Minibinder substitutions against Dyella ThiS

A loop phenylalanine stands out in this site on ThiS, a thiamine biosynthesis protein from Dyella. The rest of the site mixes aliphatic side chains with polar and charged ones, and a 67-residue minibinder meets it with two helices.

Target sequence: MGGRARRCRCIARRRAGRCLRQRPSGRVPALRECPMKVRINLFGALRDADASGYIELEVPEPCTIGELRELLRDHLRTYAPHISVGLVQRSAFASNDEILHNHRLLPEHGQIAILPPVSGG

Starting binder: SYLEEKRVFIENSIAFVRDAYRRNGHLTPEARRPAAMFARVIRRLQREGLPPDLEALAREFFGLIAQ

The two are predicted to dock like this:
Amino acid sequence: MGGRARRCRCIARRRAGRCLRQRPSGRVPALRECPMKVRINLFGALRDADASGYIELEVPEPCTIGELRELLRDHLRTYAPHISVGLVQRSAFASNDEILHNHRLLPEHGQIAILPPVSGG
Amino acid sequence: SYLEEKRVFIENSIAFVRDAYRRNGHLTPEARRPAAMFARVIRRLQREGLPPDLEALAREFFGLIAQ
Repeated sequence: MGGRARRCRCIARRRAGRCLRQRPSGRVPALRECPMKVRINLFGALRDADASGYIELEVPEPCTIGELRELLRDHLRTYAPHISVGLVQRSAFASNDEILHNHRLLPEHGQIAILPPVSGG
Repeated sequence: SYLEEKRVFIENSIAFVRDAYRRNGHLTPEARRPAAMFARVIRRLQREGLPPDLEALAREFFGLIAQ
């Protein structure tokens, strides 16, 4: 029972861990469970990621531009692995004639542009 | 102040225009439309105020699209 009692505590720890994992430890606002669609128009080297010239993603709402970068990088890792991972990090986002800084929320209309640096970089 | 994000946008806009010239020998209509949008963003940044190094980059961009 001793090591099994540790296992019982591990089971309790698993239950707590399971509860912790099931418990959205303060990070699942109901708004993030309502996905929105964003269309990301591609420029420069990023046009090689999708022949249509854009990528559409479903993202949580609300979603910051910084969070979108992470989701876009994950998308490209899966669907366009020839694209340099760092390209998205060094890209700028814009919509409606203004820069979308990393802390900004995606616009409600869901259309943005991504502008990368010189290709190969 | 977001200066680094402003720098990235201006530098990437310059790169877009230079690449269009490299590929086509001139700024095609398909490239002029995005370049005009980038120009409007950069003009807005200039009106808000840019430090000298970013202002120099903005002037470089406008010099490229005026060709």

All structures and binding outcomes here are computed, and none has been measured. Each round makes its substitutions in the binder, starting from the best design so far.

Round 1. p.Phe16Leu replaces a helix 1 ring that rests against target Phe43 and Leu115. The modelled interface deteriorates sharply. Leucine still reaches both partners, which suggests that the ring's size or flat face matters beyond simple contact.

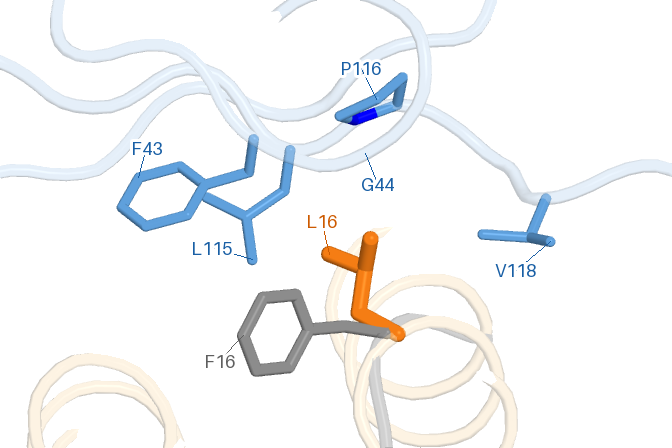
p.Phe16Leu near target Phe43 and Leu115, with the old side chain gray, the new one orange and target residues blue. Dashes in these pictures mark polar contacts in a single prediction; the text goes by what most predictions agree on, which may be fewer bonds.

Round 2. p.Lys6Phe changes a helix 1 lysine that only grazes target Ile99. It is predicted to impair binding. The phenylalanine does settle against Ile99, so the contacts leave the loss unexplained.

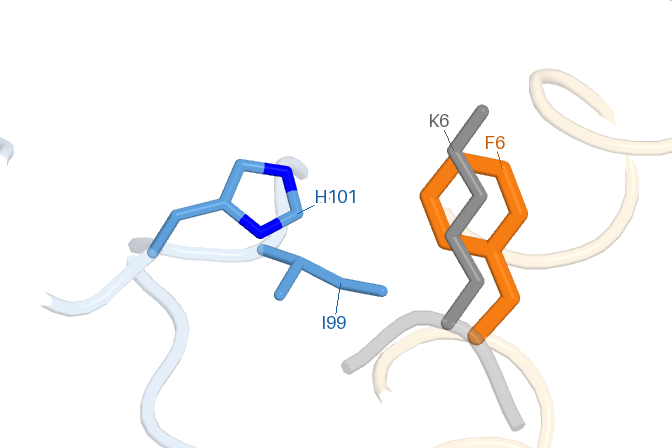
p.Lys6Phe beside target Ile99 and His101.

Round 3. p.Val41Trp enlarges a helix 2 residue lying against the target's Asp97, Glu98 and Ile99. The result is a large predicted loss. The variant cannot be placed reliably on the target, perhaps because the indole is too bulky to fit against this loop.

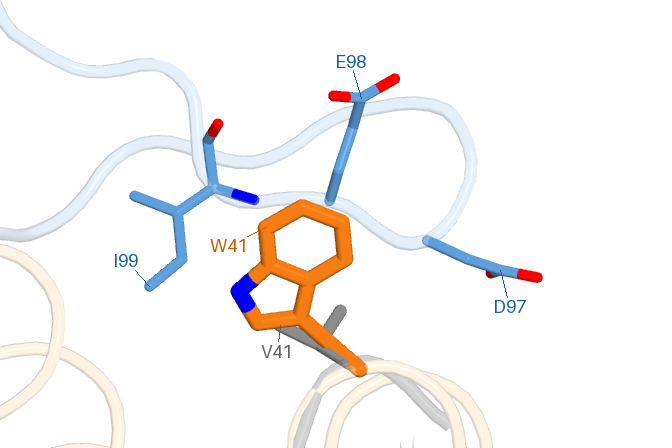
p.Val41Trp laid onto the earlier design's pose, with target Asp97, Glu98 and Ile99.

Round 4. p.Val41Ile alters the same valine, facing target Asp97 to Ile99. This design is predicted to bind more tightly, and Ile41 is carried forward. Its partners are unchanged, so one extra carbon probably fills a space that tryptophan would overfill.

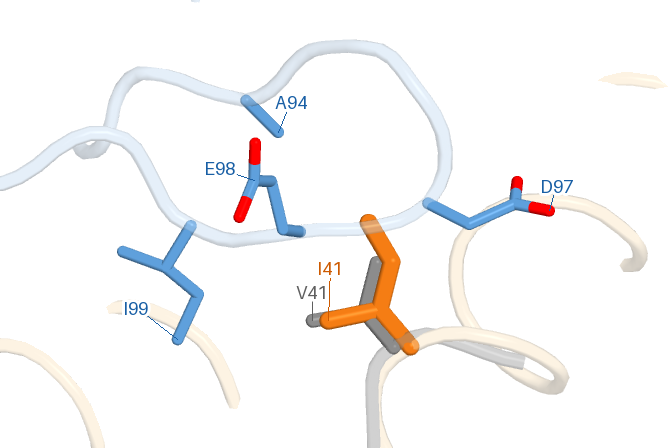
p.Val41Ile with target Ala94, Asp97, Glu98 and Ile99.

Round 5. p.Glu5Pro/p.Arg40Ala removes two charges. In helix 1, Glu5 touches target His101 and hydrogen-bonds to the Asn102 backbone; in helix 2, Arg40 forms a salt bridge with target Asp97. The pair is predicted to impair binding. Pro5 keeps only the His101 contact and Ala40 has no steady partner, although binder Met37 now meets target Ala94. Either lost polar interaction, or proline's strain on the helix, could be responsible.

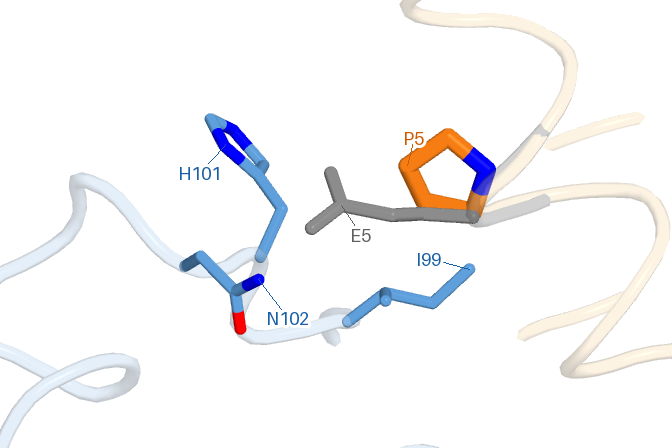
p.Glu5Pro near target Ile99, His101 and Asn102.

Round 6. p.Phe16Tyr adds a hydroxyl to the ring contacting target Phe43 and Leu115. Predicted binding is essentially unchanged, and Phe16 stays. Tyrosine keeps both contacts, while binder Glu5 gains a hydrogen bond to target Asn102. Taken with the leucine result, this suggests a preference for an aromatic ring.

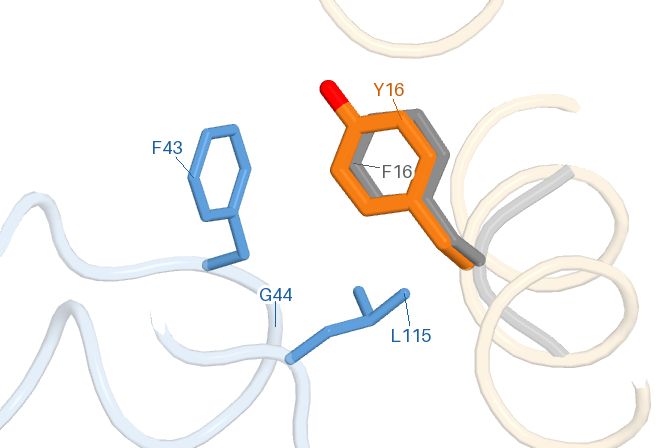
p.Phe16Tyr beside target Phe43, Gly44 and Leu115.

Round 7. p.Glu5Leu changes only the glutamate that meets target His101 and the Asn102 backbone. The variant is predicted to bind more weakly. Leucine lies against Ile99 and His101, but its side chain cannot hydrogen-bond, and the added nonpolar contact apparently fails to compensate.

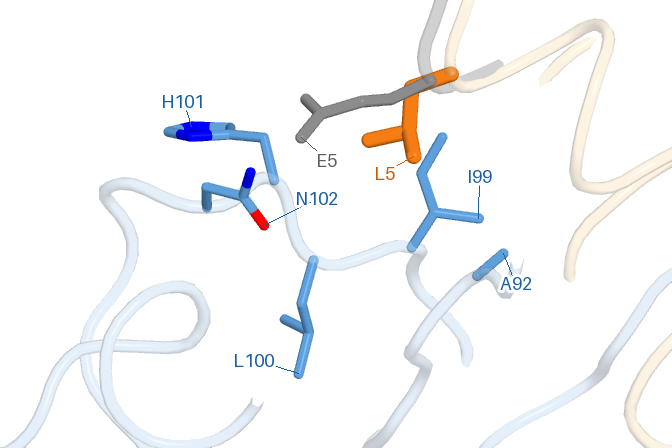
p.Glu5Leu among target Ile99, His101 and Asn102.

Round 8. p.Phe38Val shrinks a helix 2 residue resting on target Leu115. The modelled interface deteriorates. Valine only brushes Phe43 and Leu115, and is probably too short to cover this hydrophobic patch.

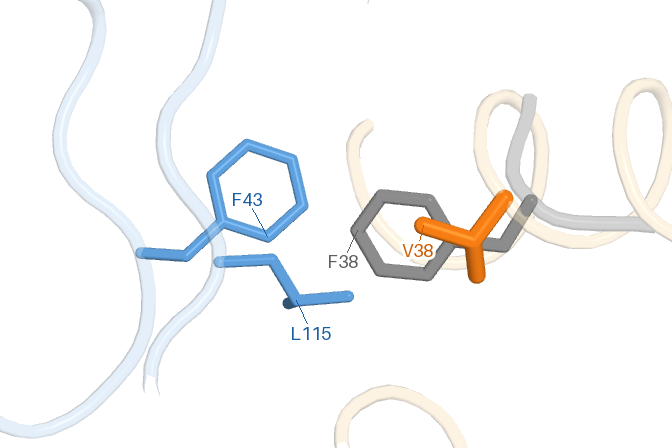
p.Phe38Val with target Phe43 and Leu115.

Round 9. p.Phe9Thr replaces a helix 1 ring seated among target Ala92, Ile99 and Leu115. It is predicted to impair binding severely. No dependable bound arrangement emerges, plausibly because a small polar side chain leaves this nonpolar surface unfilled.

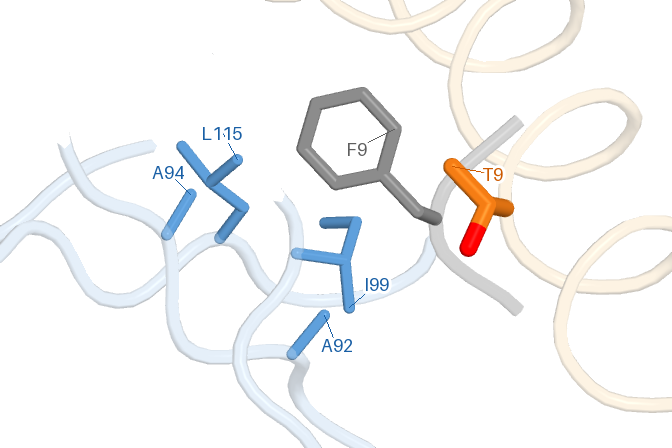
p.Phe9Thr among target Ala92, Ala94, Ile99 and Leu115.

Round 10. p.Ser13Asn/p.Pro34Leu changes a helix 1 serine that scarcely reaches target Leu115 and a helix 2 proline set against target Phe43. A large predicted loss follows. The binder's placement becomes uncertain, so contacts offer no explanation, and neither substitution can be singled out.

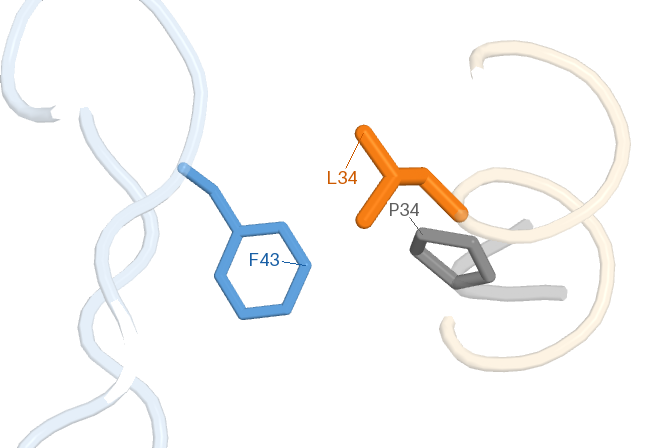
p.Pro34Leu beside target Phe43.

Round 11. p.Ala15Asn puts an amide where a helix 1 methyl group touches target Val118. Binding is predicted to weaken. Asparagine keeps the contact, but a larger, polar group is probably a poorer neighbour for valine.

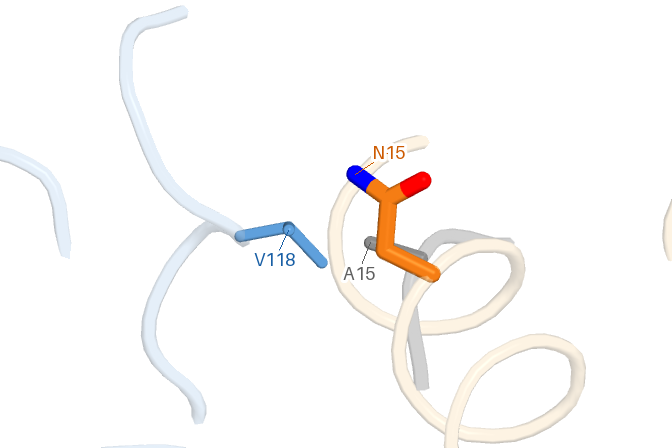
p.Ala15Asn next to target Val118.

Round 12. p.Tyr2Glu/p.Pro34Asp introduces two acids, replacing a helix 1 tyrosine on target His101 and the proline on target Phe43. The modelled interface improves, and both are kept. Each new residue retains its predecessor's partner, and binder Glu5 gains packing and a further hydrogen bond with target Asn102. That closer engagement may help, though the two substitutions' effects cannot be separated.

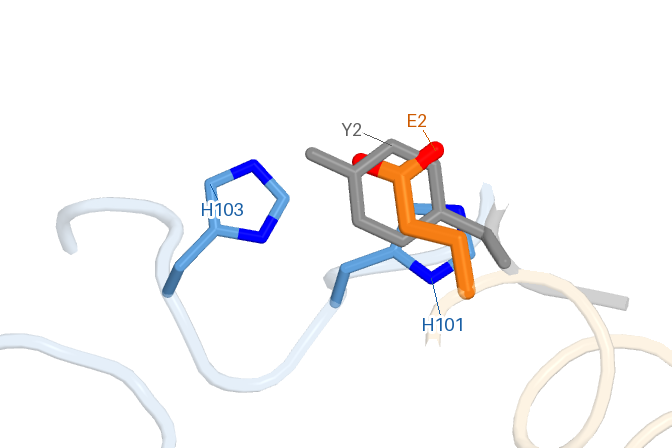
p.Tyr2Glu near target His101 and His103.

Round 13. p.Phe38Leu exchanges a ring that now touches both Phe43 and Leu115 of the target. The design is predicted to bind more weakly. Leucine holds on to Leu115 alone; like valine, it seems unable to span the patch.

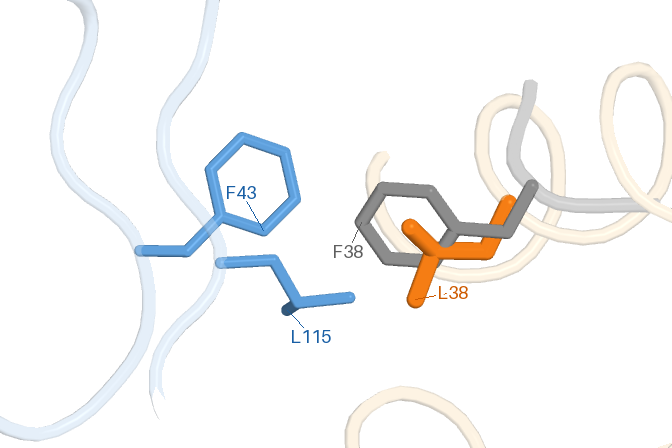
p.Phe38Leu with target Phe43 and Leu115.

Round 14. p.Asp34Asn neutralizes the aspartate lying against target Phe43. The modelled interface holds about level, so Asp34 remains. Asparagine makes the same contact, suggesting that a negative charge is not essential here.

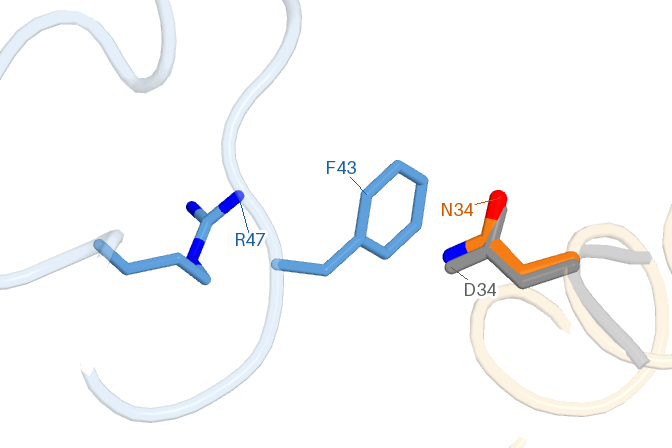
p.Asp34Asn near target Phe43 and Arg47.

Round 15. p.Glu5Ser/p.Asp34Phe replaces the glutamate hydrogen-bonded to target His101 and Asn102, along with the aspartate on target Phe43. The predicted loss is large. Ser5 touches His101 without those hydrogen bonds, and Phe34 still meets Phe43. Elsewhere, binder Lys6 and Phe38 lose contact with target Ile99 and Phe43, respectively. Lost polar bonding and crowding near Phe43 may both contribute.

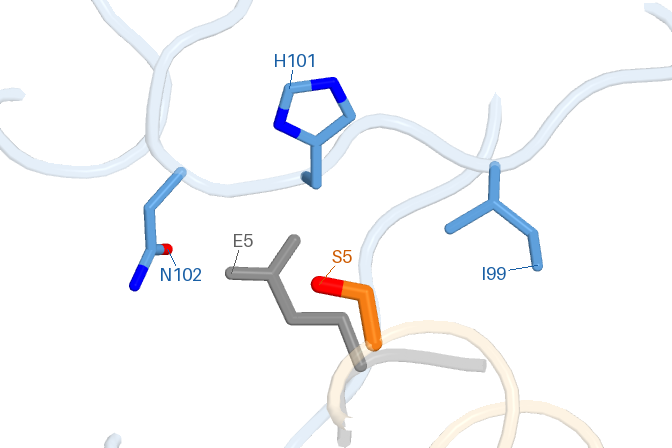
p.Glu5Ser beside target Ile99, His101 and Asn102.

Round 16. p.Asn12Ala trims a helix 1 residue that hydrogen-bonds to the backbone of target Arg90 and Leu115 and lies against Leu115, Pro116 and Pro117. It is predicted to improve binding and is kept. Alanine touches only Leu115, but binder Val8 now reaches target Pro117, and binder Phe9 reaches target Ala94. Binder Glu5 trades its contacts with target Asn102 for a salt bridge to Arg69. The smaller residue may let the helix reseat in a way that outweighs the lost hydrogen bonds.

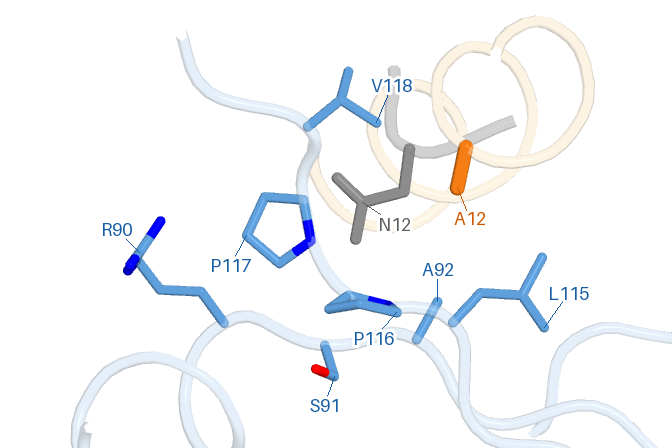
p.Asn12Ala among target Arg90, Ala92, Leu115, Pro116 and Pro117.

The best design overall carries p.Tyr2Glu/p.Asn12Ala/p.Pro34Asp/p.Val41Ile. Its interface is modelled with confidence, and it is predicted to bind much more tightly than the starting binder.

Final binder: SELEEKRVFIEASIAFVRDAYRRNGHLTPEARRDAAMFARIIRRLQREGLPPDLEALAREFFGLIAQ

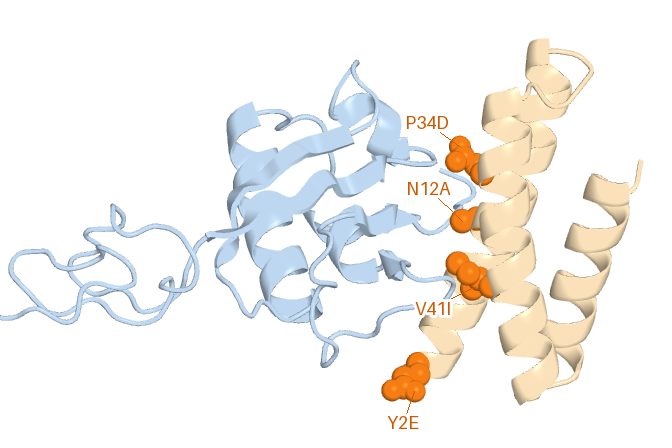
The whole final complex, with the target pale blue, the binder pale orange and side chains that differ from the start as orange spheres.

Against this target, the predictions favor aromatic rings at binder positions 9, 16 and 38, together covering target Phe43, Ala92, Ala94, Ile99 and Leu115. Smaller replacements bring predicted losses at all three, while tyrosine is tolerated at 16. Around this core they favor closely sized nonpolar residues: alanine at 12 against target Leu115, alanine at 15 against Val118, and isoleucine at 41 against the Asp97 loop.

Among the polar contacts, they favor glutamate at binder position 5, able to bond with target His101 and either Asn102 or Arg69. Binder Arg40 and Arg44 pair with target Asp97 and Glu98 in the final model, though neither is tested alone. Aspartate and asparagine serve about equally at binder position 34, and Glu2 is supported only together with Asp34. The predictions argue against tryptophan at 41, asparagine at 15, and hydrophobic replacements for Glu5 or Lys6. Bulky nonpolar residues at 34 are also suspect, although that evidence comes only from paired substitutions.